Designing a Minibinder for a PIN Domain-Containing Protein

The target is a PIN domain-containing protein.

Target sequence: MHSIQTPPSHSHHDGEKDTPTADIVETRLWIDEHNWLYDILKSPANQAPTFRFPDLISACVTSTLSSSEGARALFDYLGIQLVLRDPATARRREAMWRPQYEQLQALQRSPANQHPNPKFQLDQLTTAAVALCRQADPSGTLVLKYARLNMVQRATVRSVASQD

Starting binder sequence: QLDEDLSDAELRALMERAEEEIRAVYRRMREQGSFSYRSNSSYAEVDQYDRLRQLYQEAYRLLRRR

Structure prediction before any mutation:
């Protein structure tokens, strides 16, 4: 009995279903890394599909943490390079995908975040993940690759969920 | 705490030396297992790391004001 009917399409009178919780969360990013991602956003290479800013930030997290040494590289960057930047540098409010945000939260809470005082903050971890990607591939090709892999993974999760 | 009469060149040289020393101290703290709940770093190394960061940042602020 499904209910669906009319036009013979079945899915749209399901409007009484719970709307999924938003998978996008607010984050912050330091200005230099924001500007580098914005250049990638505008790049001719960002097409078919065209990724948006949350896809690019999240791709940097996935890329950085794809290696077994990724968390160590992240904290080395934080403790050696990021701590030398001007603490008054501008930040930008942005959005990112929840799974990658939660990976950063786990790292922030982990024993690896042991800087004596203060501990590294979430916007610093996000910025470091982007900075490491810029160092690895300033062209942004690697970022776009991981944005596509994340997109495929999200589509796979939606497909599995719809089969219940 | 830095002498404000240091030249721009002296301040930049100081920043380069501080950054090099920060890298060395951080590496030693990491090798001693500073990522555990019980730190293996001595108070002296933590103090040295923090002092070097402050020195670098003070030199940077002086250069920016000029």
């Amino acid at each position: 009995m499904h209910s669906i009917q009319t036009p013979p399409s079945h899915s749209h009178h399901d409007g009484e279903k719970d709307t999924p919780t938003a998978d996008i969360v607010e984050t912050r990013l330091w200005i230099d890394e924001h500007n580098w991602l914005y250049d990638i956003l505008k790049s001719p290479a960002n097409q078919a599909p065209t990724f948006r800013f949350p896809d690019l930030i999240s791709a940097c997290v996935t890329s950085t943490l794809s290696s077994s040494e990724g968390a160590r590289a992240l904290f080395d960057y934080l403790g050696i390079q990021l701590v030398l930047r001007d603490p008054a540098t501008a930040r930008r409010r942005e959005a990112m995908w929840r799974p990658q945000y939660e990976q950063l939260q786990a790292l922030q809470r982990s024993p690896a975040n042991q800087h004596p005082n203060p501990k590294f903050q979430l916007d610093q971890l996000t910025t470091a993940a982007v900075a490491l990607c810029r160092q690895a591939d300033p062209s942004g090709t690697l970022v776009l690759k991981y944005a596509r892999l994340n997109m495929v993974q999200r589509a796979t999760v939606r497909s599995v969920a719809s089969q219940d | 705490q830095l002498d404000e009469d240091l030249s721009d060149a002296e301040l930049r040289a100081l920043m380069e030396r501080a950054e090099e020393e920060i890298r060395a101290v951080y590496r030693r703290m990491r090798e001693q297992g500073s990522f555990s709940y019980r730190s293996n770093s001595s108070y002296a190394e933590v103090d040295q790391y923090d002092r070097l960061r402050q020195l670098y940042q003070e030199a940077y602020r002086l250069l920016r004001r000029r």

All structures and effects described here are predictions from a structural model, plausible but untested by experiment.

The first design carries Tyr56→Arg + Arg64→Glu and is predicted to bind worse than the starting binder. Originally, Tyr56 on the binder's second helix rests against the target's Leu84, while Arg64 grazes the target's Asp86. The mutant cannot be placed reliably, so its contacts are unknown. Replacing an aromatic ring with a charged group beside leucine may be costly, as may putting an acid near aspartate.

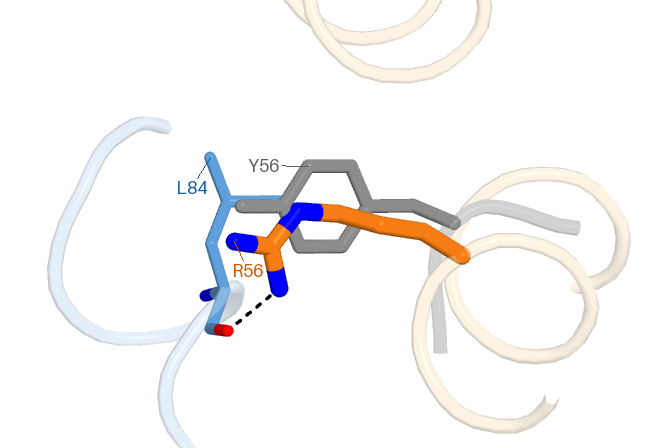
Tyr56→Arg beside the target's Leu84, with the old side chain in gray, the new one in orange and target residues in blue. Each close-up shows one of several predicted models, with close polar atoms joined by dashes; a bond that most other predictions lack is treated as absent in the text.

Ile22→Arg + Arg30→Lys, also made in the starting binder, is predicted to diminish binding greatly. Both sites lie on the first helix, where Ile22 touches the target's Leu84 and Arg30 forms a salt bridge with its Asp76, despite the like charge of nearby Arg72. No dependable binding position emerges. Lysine keeps the positive charge, so the charge introduced beside Leu84 is the likelier culprit, although the pair cannot be separated.

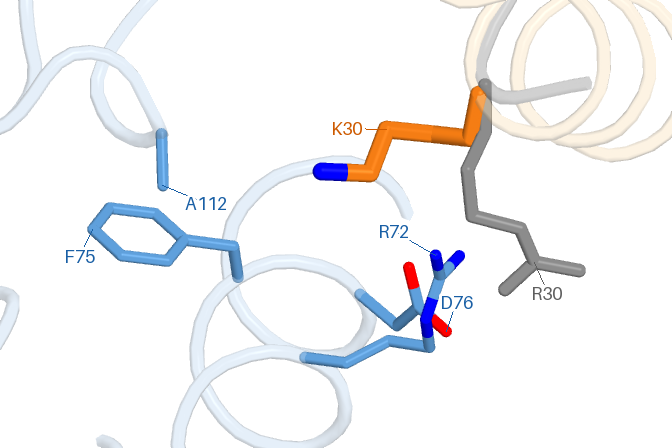
Arg30→Lys laid onto the earlier pose, with the target's Arg72, Phe75, Asp76 and Ala112.

With Ser36→Gly + Tyr49→Phe, the modelled interaction gets much weaker. Ser36 sits in the binder's loop without a lasting contact, whereas Tyr49, on the second helix, hydrogen-bonds to the backbone of the target's Gly79 and leans on His115. The new arrangement is uncertain, but phenylalanine lacks the hydroxyl for that bond, and glycine may loosen the loop.

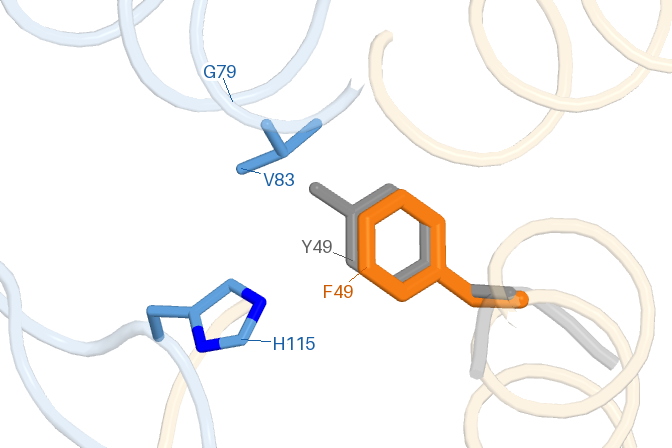
Tyr49→Phe laid onto the earlier pose, near the target's Gly79, Val83 and His115.

Asp50→Gly + Tyr60→Phe leaves predicted binding essentially unchanged. These second-helix residues only brush the target's His115 and Asp86, respectively, and their replacements make no consistent contact. Such glancing contacts seem to contribute little. With nothing gained, the starting binder remains the best design so far.

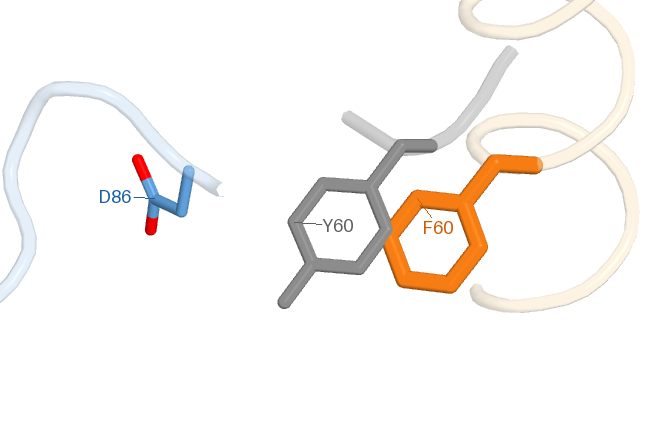
Tyr60→Phe near the target's Asp86.

The design with Glu19→Asn + Tyr26→Glu + Arg30→Tyr + Arg53→Lys is predicted to bind far worse. In the starting binder, Glu19 and Arg53 lie against the target's Leu84 and Val83, respectively. Tyr26, on the first helix, contacts the target's Asp76, Gly79 and Ile80 and hydrogen-bonds to the backbone of Phe75. The mutant has no trustworthy pose. It plausibly suffers from losing both that ring and Arg30's salt bridge while gaining an acid near Asp76.

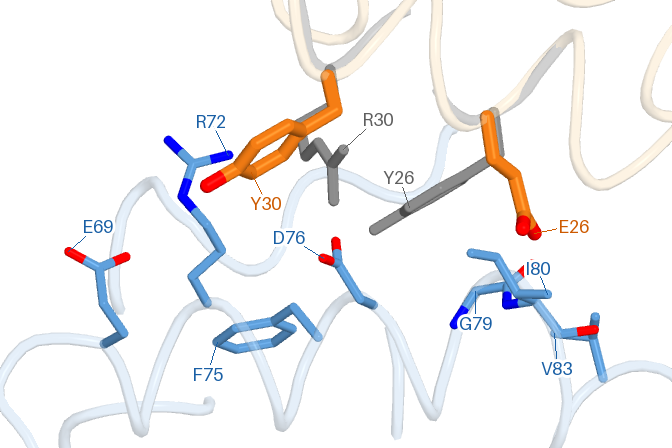
Tyr26→Glu + Arg30→Tyr laid onto the earlier pose, with target residues including Arg72, Phe75, Asp76 and Ile80.

Phe35→Leu + Tyr37→Lys has little effect on the modelled interaction and is not kept. In the binder's loop, Phe35 skims the target's Gln114, and leucine skims both Gln114 and Pro116. Position 37 has no persistent contact before or after, which suggests that these loop side chains carry little of the interface.

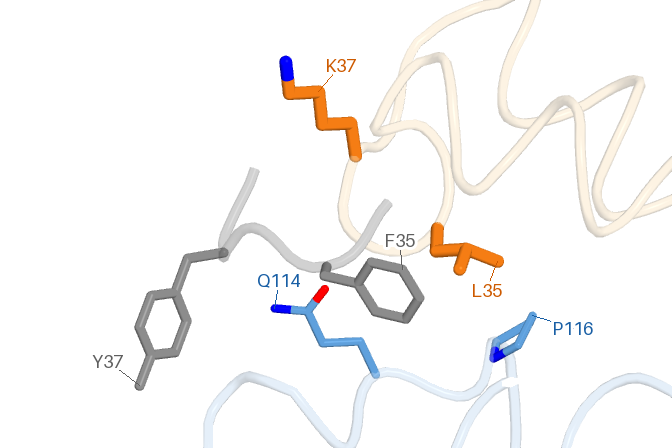
Phe35→Leu + Tyr37→Lys with the old binder laid onto the new pose, near the target's Gln114 and Pro116.

Next, Ile22→Glu + Arg30→Lys + Tyr49→Trp + Asp50→Tyr is predicted to diminish binding sharply. The model finds no convincing placement. Glutamate would bring charge to the target's Leu84, and tryptophan cannot reproduce the tyrosine hydroxyl's reach to Gly79. Two enlarged side chains may also crowd the target's His115.

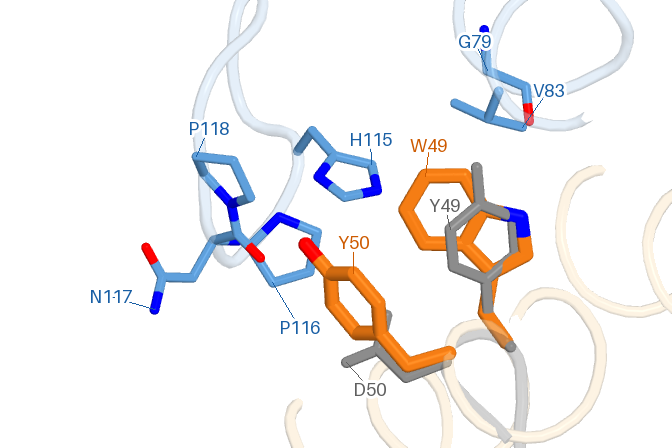
Tyr49→Trp + Asp50→Tyr laid onto the earlier pose, with target residues including Gly79, Val83, His115 and Pro116.

For Ser36→Asn + Arg53→Met, the modelled interaction again gets much weaker, and the pose is unresolved. The binder's Ser36 has no regular partner, and methionine should suit the target's hydrophobic Val83, which Arg53 touches. The old contacts do not explain this loss.

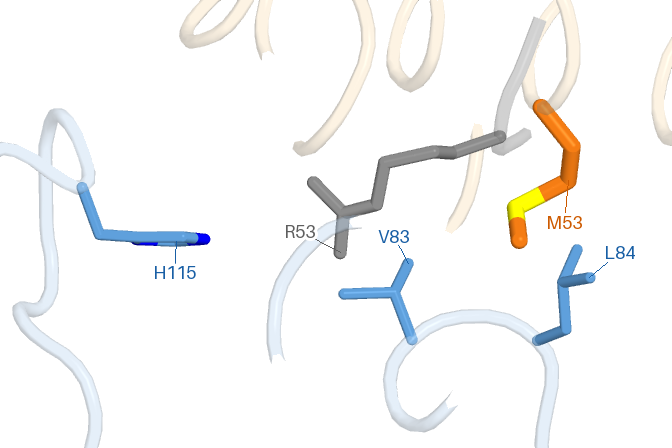
Arg53→Met near the target's Val83, Leu84 and His115.

Ile22→Glu + Tyr37→Leu + Asp50→Ile + Arg64→His gives a design predicted to bind much worse. Binder positions 37, 50 and 64 originally make faint contact at most, leaving Ile22 as the only firm contact altered. With no reliable new pose, a charge against the target's Leu84 is a reasonable but unproven explanation.

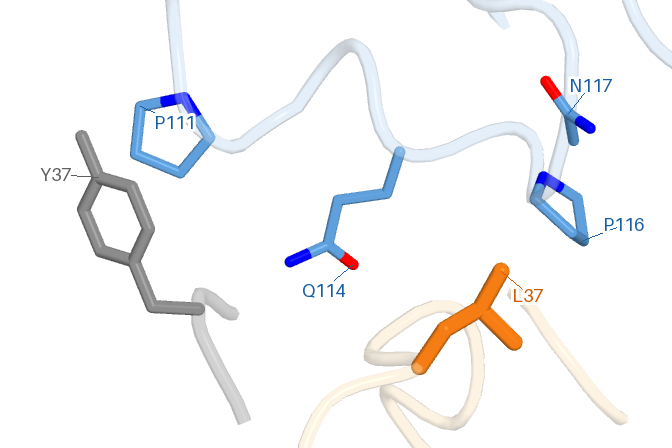
Tyr37→Leu laid onto the earlier pose, near the target's Pro111, Gln114, Pro116 and Asn117.

Val46→Thr + Tyr49→Glu + Tyr56→Asp + Tyr60→Trp is predicted to diminish binding. On the binder's second helix, Val46 rests on the target's Pro116, Tyr49 on His115 and Tyr56 on Leu84, while Tyr60 just reaches Asp86. The mutant's placement is unclear, but making the first three more polar probably sacrifices useful packing.

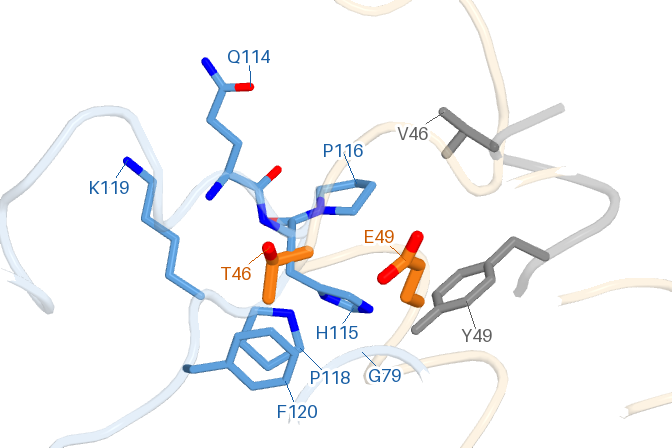
Tyr49→Glu + Val46→Thr laid onto the earlier pose, with target residues including Gly79, His115 and Pro116.

With Glu19→Asp + Tyr37→Ile, the modelled interaction gets weaker. The binder's Glu19 lies along the target's Leu84, and aspartate, one carbon shorter, offers less nonpolar surface. That may matter, although no firm pose confirms it and the mutation at the noncontacting loop position could contribute.

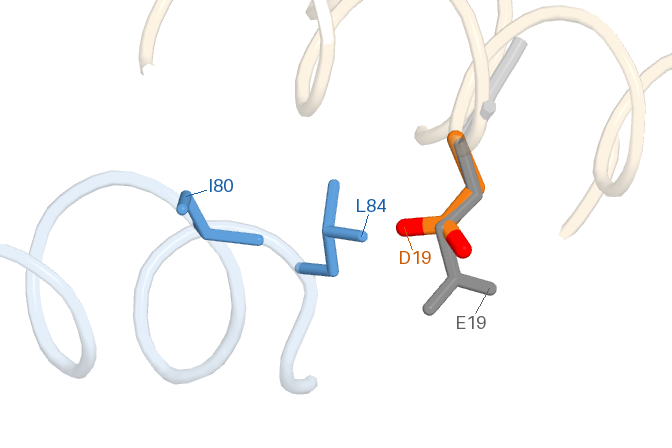
Glu19→Asp laid onto the earlier pose, near the target's Ile80 and Leu84.

The design with Arg23→Lys + Phe35→Tyr + Tyr49→Leu + Arg53→Lys is predicted to bind about as well as the starting binder. It sits differently, however. Binder position 23 moves from the target's Ile80 to Pro87, position 53 moves from Val83 to Leu84, and positions 35 and 49 lose their contacts. Tyr49 thus seems dispensable in another pose, but the alternative offers no advantage and is set aside.

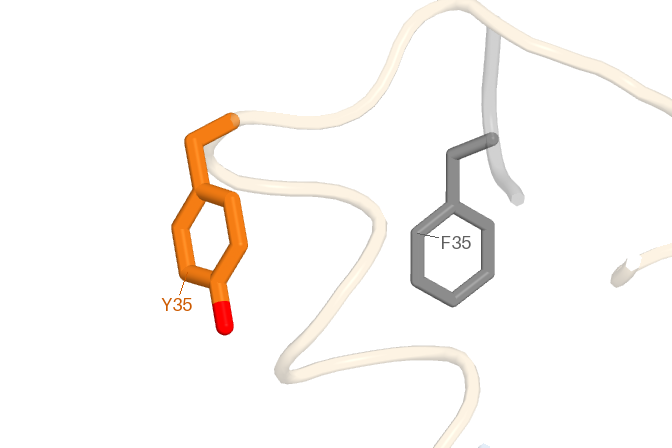
Phe35→Tyr with the old binder laid onto the new pose and no target residue close enough to draw.

Tyr49→His + Arg64→Ile is predicted to bind worse. The model leaves its position in doubt. In the original pose, histidine would probably be too short to replace Tyr49's bond to the target's Gly79, and isoleucine would remove a positive charge near its Asp86.

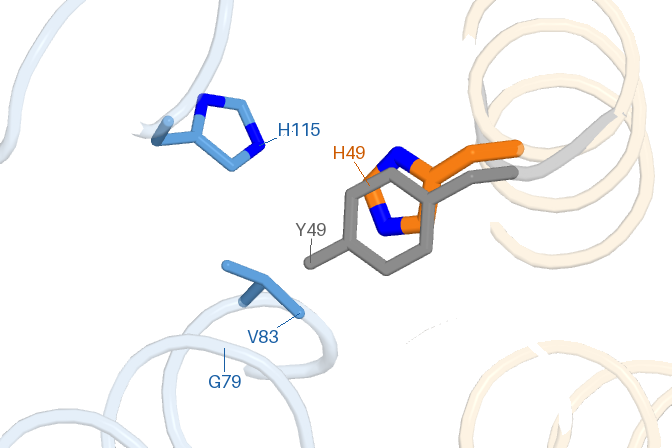
Tyr49→His laid onto the earlier pose, near the target's Gly79, Val83 and His115.

Ile22→His + Val46→Ile is predicted to boost binding greatly. Where Ile22 touched only the target's Leu84, His22 contacts both Ile80 and Leu84, and Ile46 keeps valine's contact with Pro116. Elsewhere, the binder's Tyr26 gains a hydrogen bond to Asp76, its Arg53 reaches Leu84, and its Gln57 hydrogen-bonds to the backbone of Arg85. A flat, largely neutral ring and a slightly larger aliphatic group may seat the helices more snugly, though neither mutation is tested alone. This becomes the best design so far and the basis for further mutations.

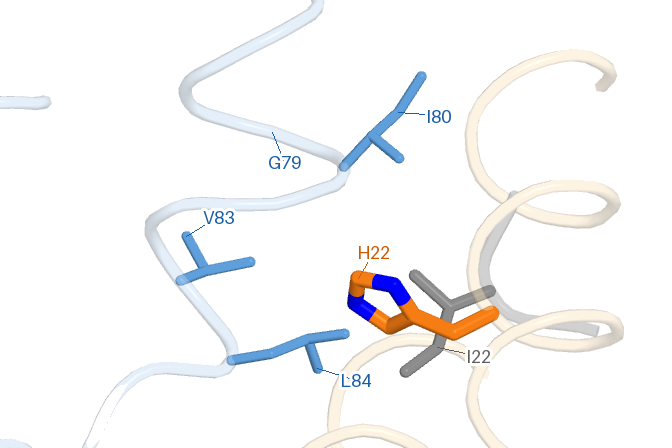
Ile22→His with the target's Gly79, Ile80, Val83 and Leu84.

Against this new reference, His22→Lys + Arg30→Asp makes the modelled interaction far weaker. No clear pose survives. Lysine would put charge beside the target's Ile80 and Leu84, while aspartate would turn the salt bridge with Asp76 into a likely repulsion.

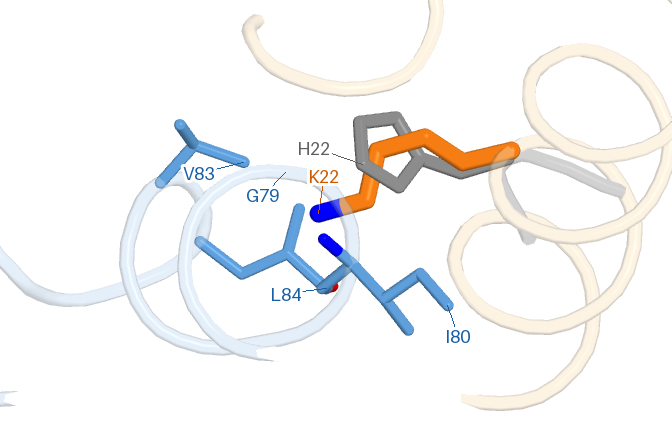
His22→Lys laid onto the earlier pose, with the target's Gly79, Ile80, Val83 and Leu84.

His22→Asn + Tyr56→Thr is predicted to diminish binding severely. Asn22 only grazes the target's Gly79 and Ile80, although Thr56 still touches Leu84. The binder shifts, bringing its Tyr60 onto Asp86 but breaking the contacts of its Phe35, Ile46 and Tyr49 with the target's Gln114, Pro116 and His115, respectively. The two rings may be needed to hold the binder in register.

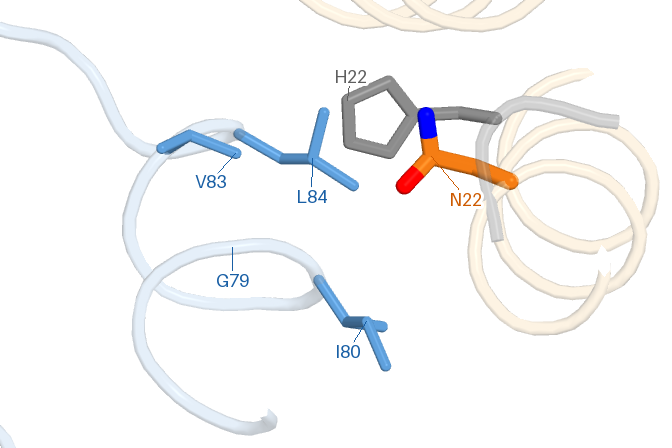
His22→Asn with the target's Gly79, Ile80, Val83 and Leu84.

With Tyr49→Asn + Tyr56→Gln, the design is predicted to bind far worse than the best so far. It cannot be positioned with any certainty. Small polar amides are probably poor substitutes for the rings that cover the target's His115 and Leu84, and asparagine is unlikely to reach Gly79.

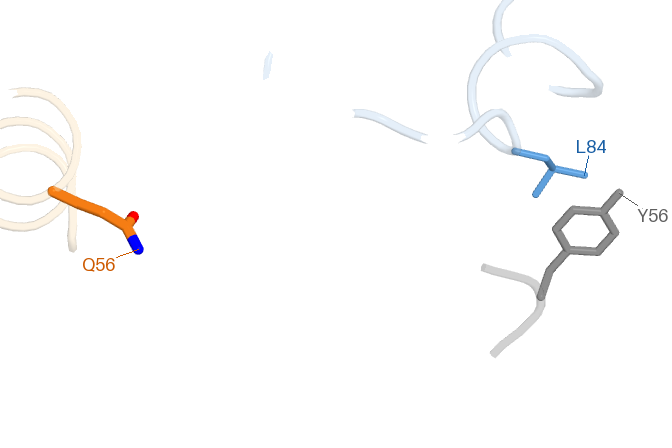
Tyr56→Gln laid onto the earlier pose, beside the target's Leu84.

Arg23→Lys + Ala24→Glu + Arg27→Leu + Glu31→Asp, all on the first helix, is predicted to boost binding over the best design so far. Lys23 keeps arginine's contact with the target's Ile80, Leu27 grazes it as Arg27 did, and position 24 remains out of contact. Asp31 newly brushes the target's Arg72, and the binder's Arg30 now packs against Asp76. A more negative helix may suit Arg72, but these small contact changes do not clearly explain the gain. All four mutations are kept.

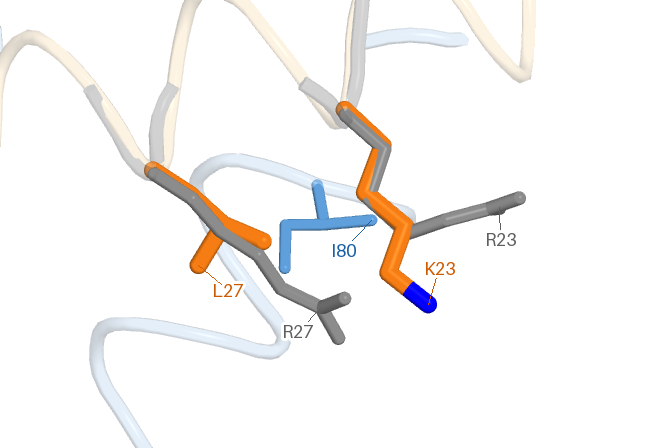
Arg23→Lys + Arg27→Leu beside the target's Ile80.

This design, which also retains Ile22→His + Val46→Ile, is the best overall. Its interface is modelled with confidence, and it is predicted to bind far better than the starting binder.

Final binder sequence: QLDEDLSDAELRALMERAEEEHKEVYLRMRDQGSFSYRSNSSYAEIDQYDRLRQLYQEAYRLLRRR

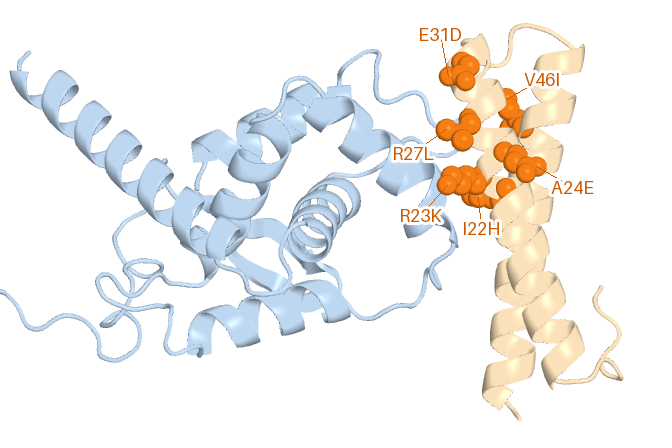
The final complex, with the target in pale blue, the binder in pale orange and side chains that differ from the start as orange spheres.

The predictions favor a binder that covers the target's hydrophobic Ile80, Val83 and Leu84 with rings at positions 22 and 56, here histidine and tyrosine, supported by the long side chains of Glu19, Lys23 and Arg53. They favor tyrosines at 26 and 49, which combine packing with hydrogen bonds, the first to the target's Phe75 backbone and Asp76, the second to its Gly79 backbone and His115. The binder's Arg30 and Arg64 form salt bridges with Asp76 and Asp86, its Gln57 bonds to the backbone from Val83 to Arg85, and its Phe35 rests on Gln114. A hydrophobic residue at 46, near the target's Pro116, also appears suitable.

The predictions disfavor charged or small polar side chains at binder positions 22 and 56, acids facing the target's Asp76, and replacing Tyr26 or Tyr49 in this pose. Positions 35, 37, 50 and 60 tolerate some substitutions. Because every design combines mutations, each single-position preference remains an inference.